# Design review: a minibinder against the Fe-S assembly protein IscX

The starting design was a helical minibinder of 80 residues that lay against IscX, an Fe-S assembly protein from Alphaproteobacteria, mainly through its first two helices.

Target sequence: MGLRWTDIHDIAIELEDAHPDVDIMHVRFTDLWKWVQALDDFDDDPEKSNEKVLEAIQMAWLDERD

Starting design: MSEEERRRIRERTEAYEEDLFRKISRARAVGDEQAEELNREFFRIAKIEDDEEKLARLKAFAAENEAVFEEAMAQWRAQQ

Predicted structure:
């Protein structure tokens, strides 16, 4: 079973691997949405994304960068 | 079309997408009865690869649902 929108920490790890130079603080959520879906092991319904989930992913990504 | 014009169209398209995504997310959060259908239609538009076509569809979508979004944003703001 692949990553779902609620797999916040694992998504953050993979985003940092894929996008090490992105300005996480100012990311557009529609860019973040696209990048999560582009992760090889992501397997969830794109329509289940929302602002709250993407905020959680952004916060976890900031934490992972360090 | 010049590279600058293509870039401007893409930036406008992305701005519309970002605004609508946020509005739809907030309409869903307040339980708006149309929000799930709006979410489905938004994602159909989001799959369009041609930025000019996508921009036109996003503008039409925003205009068609302006009253729904205004009501939903007011409800969302009142709950914060």
């Amino acid at each position: 079973m692949g990553l779902r929108w609620t797999d916040i920490h694992d998504i953050a790890i993979e985003l940092e691997d894929a996008h090490p130079d992105v300005d996480i603080m100012h990311v557009r959520f529609t860019d973040l949405w696209k990048w999560v879906q582009a992760l090889d092991d992501f397997d969830d319904d794109p329509e289940k994304s929302n602002e709250k989930v993407l905020e959680a992913i952004q916060m976890a990504w900031l934490d992972e960068r360090d | 079309m010049s590279e600058e014009e293509r870039r401007r169209i893409r930036e406008r398209t992305e701005a519309y997408e970002e605004d609508l995504f946020r509005k739809i997310s907030r309409a869903r959060a307040v339980g708006d009865e149309q929000a799930e259908e709006l979410n489905r239609e938004f994602f159909r538009i989001a799959k369009i690869e041609d930025d000019e076509e996508k921009l036109a569809r996003l503008k039409a979508f925003a205009a068609e649902n302006e009253a729904v979004f205004e009501e939903a944003m007011a409800q969302w703001r009142a709950q914060q």

On binder helix 1, E14 formed a salt bridge with target R28, and E18 lay against target R28 and F29, hydrogen bonding to F29 and T30. Binder F21 covered target F29, T30, N50 and L54. Binder R22, S25 and R26 gathered around target E51, while the binder's own R28 reached the backbone of target E47 and S49.

On helix 2, binder N39 hydrogen bonded to the backbone of target E47, and binder F43 rested on target W33 and E47. On helix 3, binder K54 sat near another positive charge, target K34.

All structures and binding outcomes described here were computed, not measured. Each design was made from the best design so far, and every mutation refers to a binder residue.

## 1. E18→D

With E18→D, the binder was predicted to hold the target less strongly, and the mutation was not kept. The helix 1 glutamate had hydrogen bonded to the backbone of target F29 and T30 and to the T30 side chain. Aspartate carries the same charge on a chain one carbon shorter, so it may have fallen short of those partners in the starting arrangement. No reliable model of the complex emerged to test that idea.

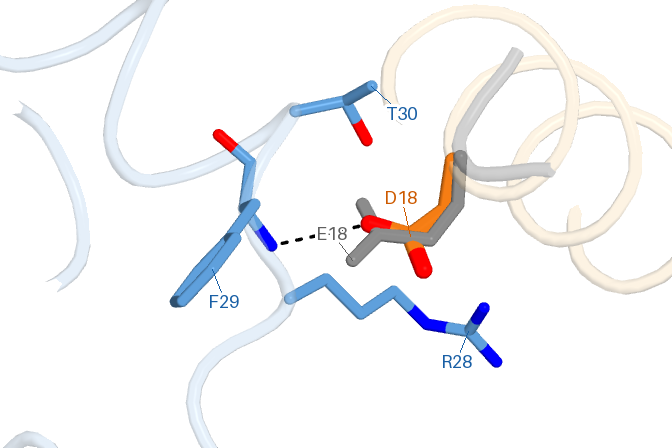
E18→D beside target R28, F29 and T30, with the old side chain in gray, the new one in orange and target residues in blue. In every panel, a dashed line is a polar contact in that particular model; a bond that most other predictions lack is treated as absent in the text.

## 2. R28→Q

After R28→Q, the binder was expected to bind more loosely, so the starting design stayed in place. Binder R28, on helix 1, had donated hydrogen bonds to the backbone of target E47 and S49. Glutamine is shorter and neutral, and may have been unable to replace bonds that this particular pose used. The variant could not be placed on the target with confidence.

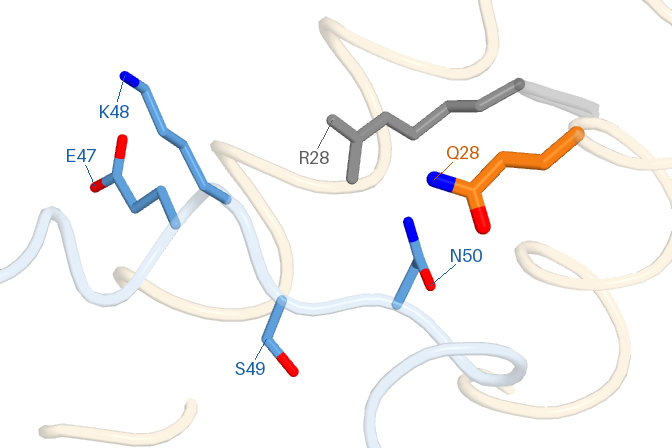
Binder R28→Q beside target E47, K48, S49 and N50.

## 3. F21→M and A29→D

For F21→M together with A29→D, the predicted call was much stronger binding, and this became the best design so far. Both positions lie on helix 1. The flexible methionine kept the phenylalanine's contacts with target F29 and L54, and touched E51 in place of T30 and N50. Binder A29 had lacked a steady partner, whereas D29 formed a salt bridge with target K52.

The binder also shifted. Its E18 gained a salt bridge with target R28 while giving up its packing on F29 and its backbone bonds to F29 and T30. Binder S25 gained a hydrogen bond to target E51, and binder N39 gained one to the backbone of target S49. Either mutation, or the reseating that came with the pair, could have accounted for the gain.

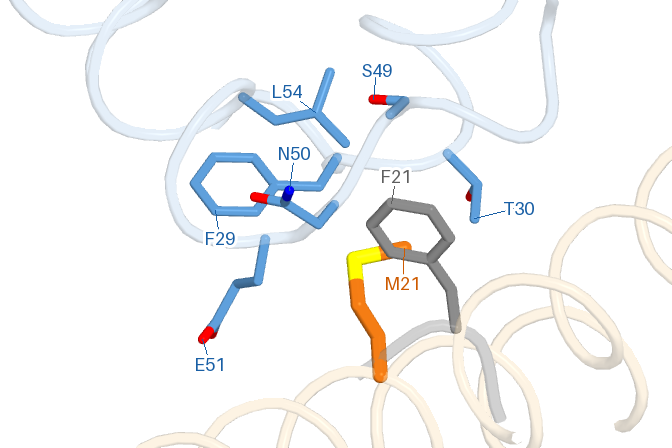
F21→M among target F29, T30, S49, N50, E51 and L54.

## 4. F43→H and A46→L

The sequence containing F43→H and A46→L bound far more loosely in the prediction and was set aside. On helix 2, binder F43 had nestled against target W33, E47, S49 and N50, and binder A46 had also touched W33. Histidine is smaller and more polar than phenylalanine, while leucine needs more room than alanine. Either could have spoiled the fit around the tryptophan, but they changed together and yielded no dependable pose.

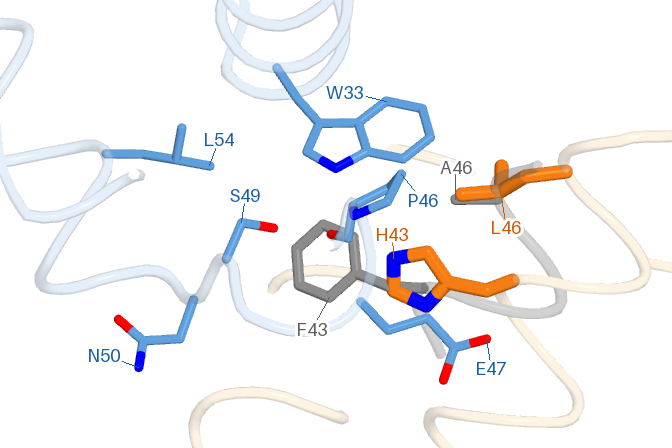
F43→H and A46→L near target W33, P46, E47, S49, N50 and L54.

## 5. F43→V

Given F43→V alone, the binder was predicted to bind much less strongly, and phenylalanine was retained. Valine is hydrophobic too, but its short, branched side chain probably could not span the surface from target W33 to N50 as the ring had. The modelling did not settle on a convincing complex.

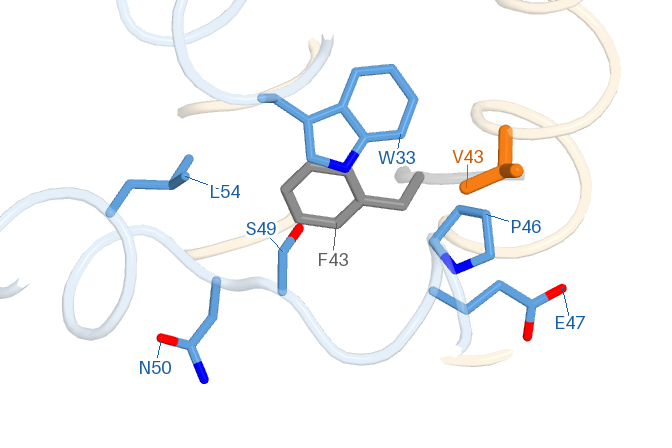
F43→V near target W33, P46, E47, S49, N50 and L54.

## 6. R40→H

After R40→H, the binder was expected to bind about as before, and the mutation was not carried forward. Arginine at this helix 2 position only grazed target E47, and histidine did the same. So marginal a contact apparently left little to lose.

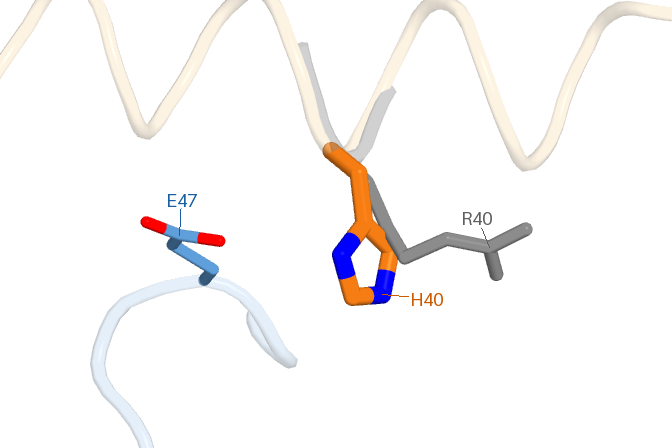
R40→H beside target E47.

## 7. M1→P

The predicted call on M1→P was no real change in binding, and methionine stayed. Neither residue made lasting contact with the target from the loop at the binder's N-terminus. Proline restricts the backbone, but here that probably had no bearing on the interface.

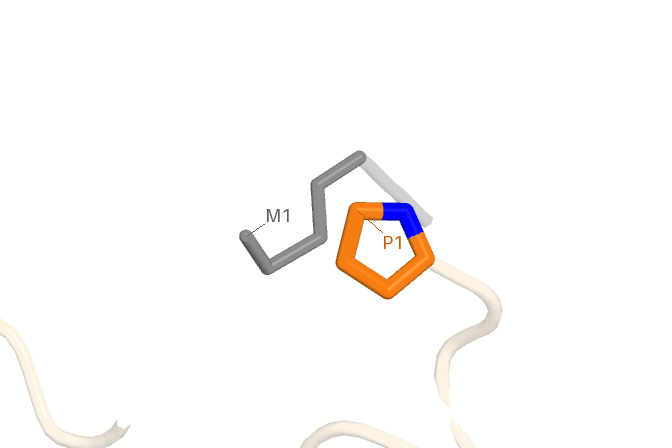
M1→P, with no target residue near enough to be drawn.

## 8. R28→M

The sequence containing R28→M was computed to bind more tightly and became the best design so far. In the shifted pose, binder R28 no longer held the target backbone and merely brushed target N50. Methionine made no steady contact in this comparison, so the contacts did not explain the gain. One possibility is that it removed a positive charge near target K52. Glutamine would have done so too, but it was tried while the arginine still had hydrogen bonds to lose.

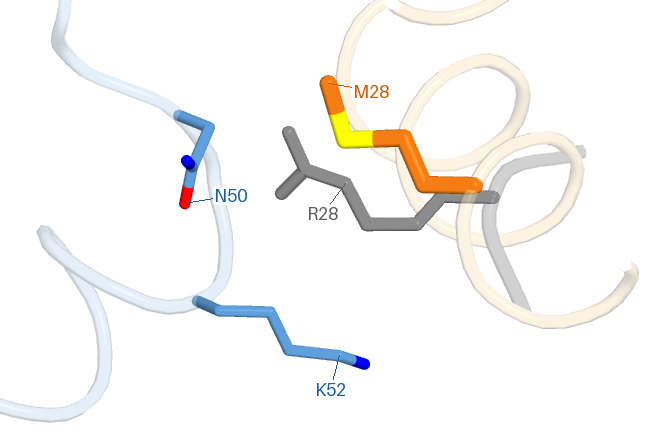
Binder R28→M near target N50 and K52.

## 9. E18→D

When E18→D was applied to this newer background, the binder was predicted to bind more strongly. The mutation joined M21, M28 and D29 in the best design so far. Aspartate preserved the salt bridge with target R28, and the backbone of binder E14 gained a hydrogen bond to that arginine.

The same mutation had been unfavorable in design 1, when the glutamate still bonded to the backbone of target F29 and T30. With those bonds already gone, the shorter acid may have cost little and held target R28 in a better position.

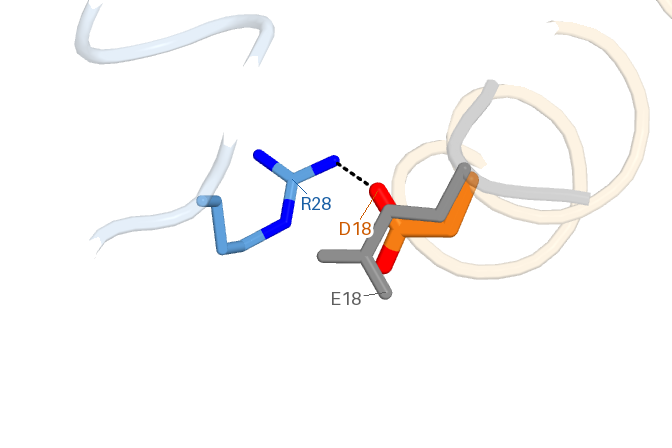
E18→D beside target R28.

## 10. N39→Y

After N39→Y, the binder was expected to bind far more loosely, and the design was dropped. From helix 2, the asparagine had hydrogen bonded to the backbone of target S49 and leaned on N50. A small amide suits a close approach to a loop backbone, where a tyrosine ring was probably too bulky. The variant's position on the target remained uncertain.

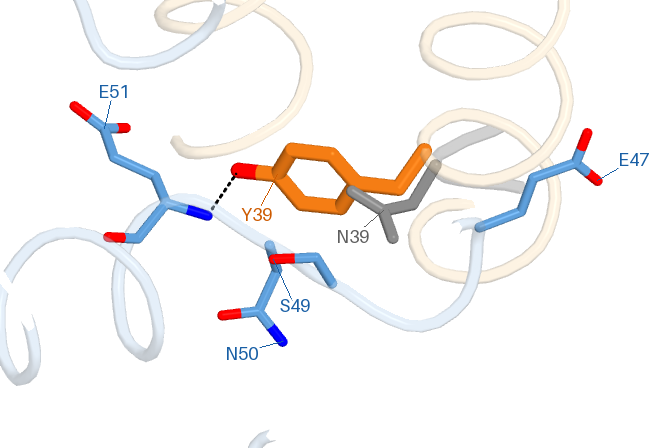
N39→Y beside target E47, S49, N50 and E51.

## 11. E17→A

For E17→A, the prediction was reduced binding, so glutamate was kept. On helix 1, binder E17 had formed a salt bridge with target R28 and had both hydrogen bonded to and rested against target T30. Alanine scarcely reached T30.

The effects spread: binder E14 lost its salt bridge and backbone bond to target R28, and binder K47 moved from target W33 to P46. New hydrogen bonds from binder E14 and D18 to target T30 apparently did not make up for the thinner network around the arginine.

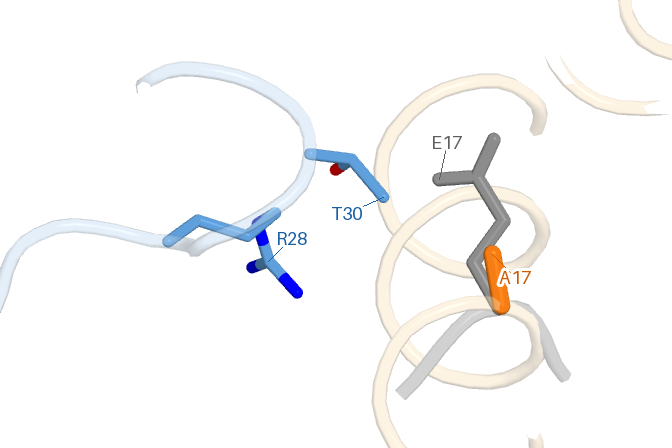
E17→A beside target R28 and T30.

## 12. A46→Y

The sequence containing A46→Y was modelled as binding far more loosely and was not kept. The alanine's methyl group had sat directly against target W33. Tyrosine probably needed more space than helix 2 had there, although no trustworthy pose was available to show a clash. This reading also fit design 4, which had included a larger residue at this position.

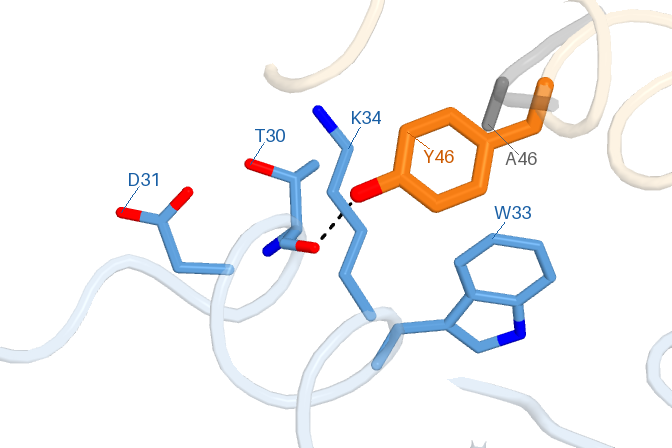
A46→Y near target T30, D31, W33 and K34.

## 13. F43→M

With F43→M, the binder was predicted to hold the target much less strongly, and F43 again stayed. Methionine is hydrophobic and reaches further than valine, yet it too gave no well-defined complex. Taken together, the variants suggested that the patch formed by target W33, E47, S49 and N50 suited a broad, rigid, nonpolar ring.

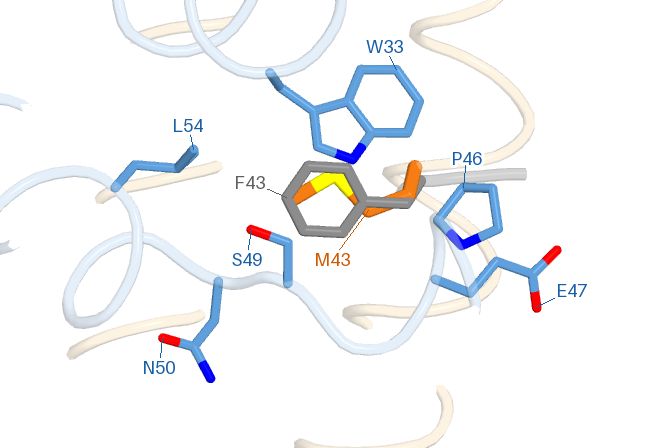
F43→M near target W33, P46, E47, S49, N50 and L54.

## 14. D29→S

After D29→S, looser binding was expected, and aspartate was retained. Serine lost the salt bridge with target K52 and found no steady replacement, while binder S25 also lost its hydrogen bond to that lysine. The negative charge may have held K52 where both residues could reach it. This supported a contribution from D29 itself, without showing how much of the gain in design 3 belonged to it.

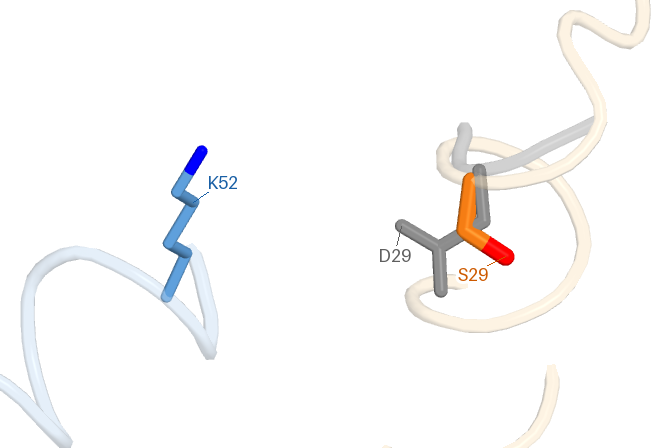
D29→S near target K52.

## 15. S25→L

The predicted call on S25→L was a large loss of binding, and the mutation was discarded. The helix 1 serine had fitted closely against target E51 and hydrogen bonded to both E51 and K52. Leucine has no hydroxyl and would probably have pushed nonpolar bulk into this tight, charged site. It produced no credible bound arrangement of its own.

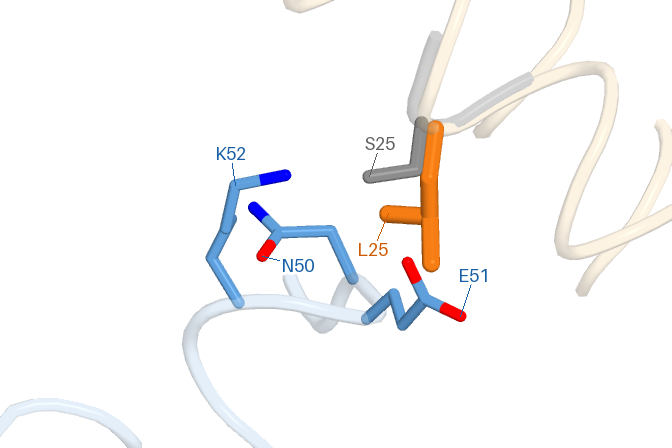
S25→L, laid onto the earlier design's pose, beside target N50, E51 and K52.

## 16. D18→G and N39→G

The sequence containing D18→G and N39→G was computed to bind far more loosely and was set aside. The mutations removed the side chains that had paired with target R28 and engaged target S49 and N50, respectively. Glycine also tends to destabilize helices, and here it entered both helix 1 and helix 2. With paired changes and no reliable pose, these possible causes could not be separated.

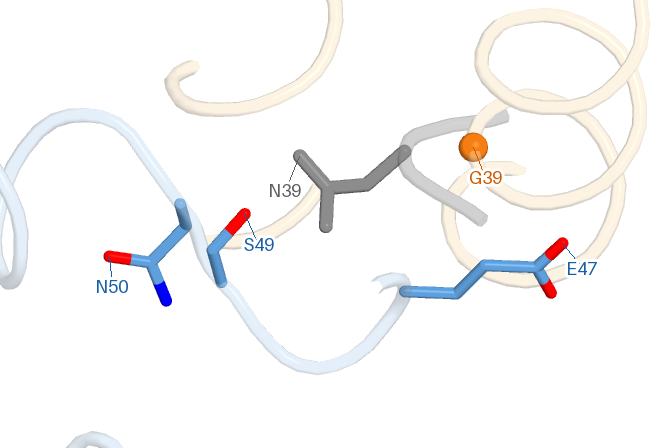
N39→G beside target E47, S49 and N50.

## 17. R44→E

Given R44→E, the binder was predicted to bind much less strongly, so arginine remained. On helix 2, binder R44 had lain along target E47 and formed a salt bridge with it. Glutamate put a negative charge beside that acid, probably turning attraction into repulsion. A new contact between binder K47 and target P46 did not offset the change.

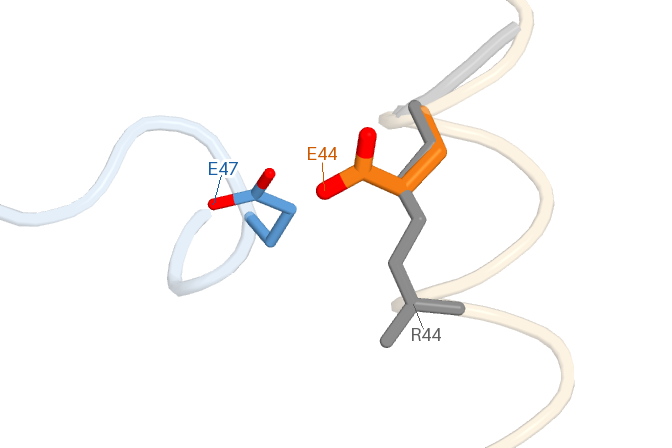
R44→E beside target E47.

## 18. R22→V and K54→G

After R22→V and K54→G, the binder was expected to bind more loosely, and neither mutation was kept. Binder R22 had only lightly touched target E51, and binder K54 had sat near the like charge of target K34. Neither replacement made a steady contact, and these small differences did not explain the loss. Valine and glycine both favor helices less than the residues they replaced, which might have outweighed any relief of repulsion.

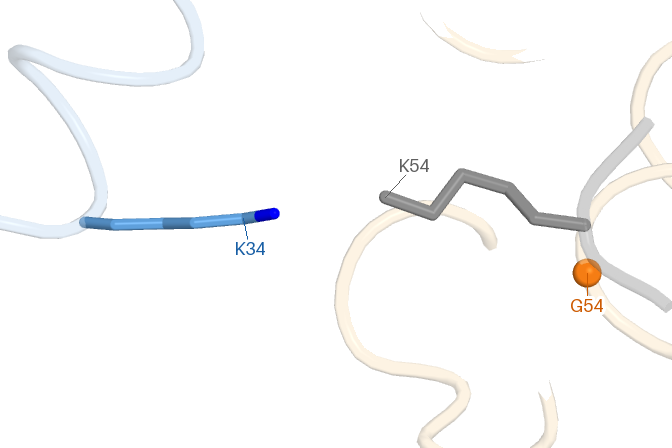
K54→G near target K34.

## The final design

The best design overall was design 9, carrying E18→D, F21→M, R28→M and A29→D. It was predicted to bind far better than the starting design, and its interface was modelled with confidence.

Final sequence: MSEEERRRIRERTEAYEDDLMRKISRAMDVGDEQAEELNREFFRIAKIEDDEEKLARLKAFAAENEAVFEEAMAQWRAQQ

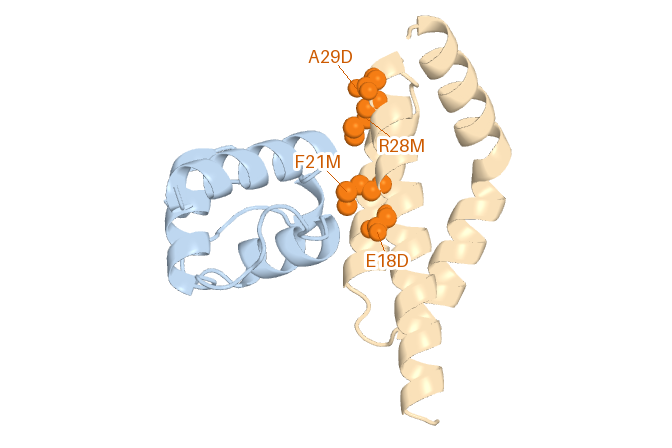
The whole final complex, with the target in pale blue, the binder in pale orange and the side chains that differ from the start as orange spheres.

## What IscX wants from a binder

Along helix 1, the predictions favored acids facing two of the target's basic residues: binder E14, E17 and D18 around target R28, and binder D29 opposite target K52. Between them, binder M21 supplied a hydrophobic contact with target F29 and L54, and the small, polar S25 bonded to target E51 and K52. Methionine at binder position 28, which rested on target N50 in the final model, and aspartate at 18 were both gains made after the pose had shifted, so they may not transfer to another arrangement.

Along helix 2, the predictions favored phenylalanine at 43 and a small alanine at 46 against target W33, a compact hydrogen bonding asparagine at 39 for the target's S49–N50 loop, and a positive residue at 44 opposite target E47. Binder positions 1 and 40 each tolerated the one substitution tried.

The changes to avoid, by these predictions, were added bulk at binder positions 25, 39 or 46, loss of the phenyl ring at 43, removal of the acids at 17 or 29, and a negative charge at 44. Both designs that put glycine into a helix also fared worse, although neither isolated that effect.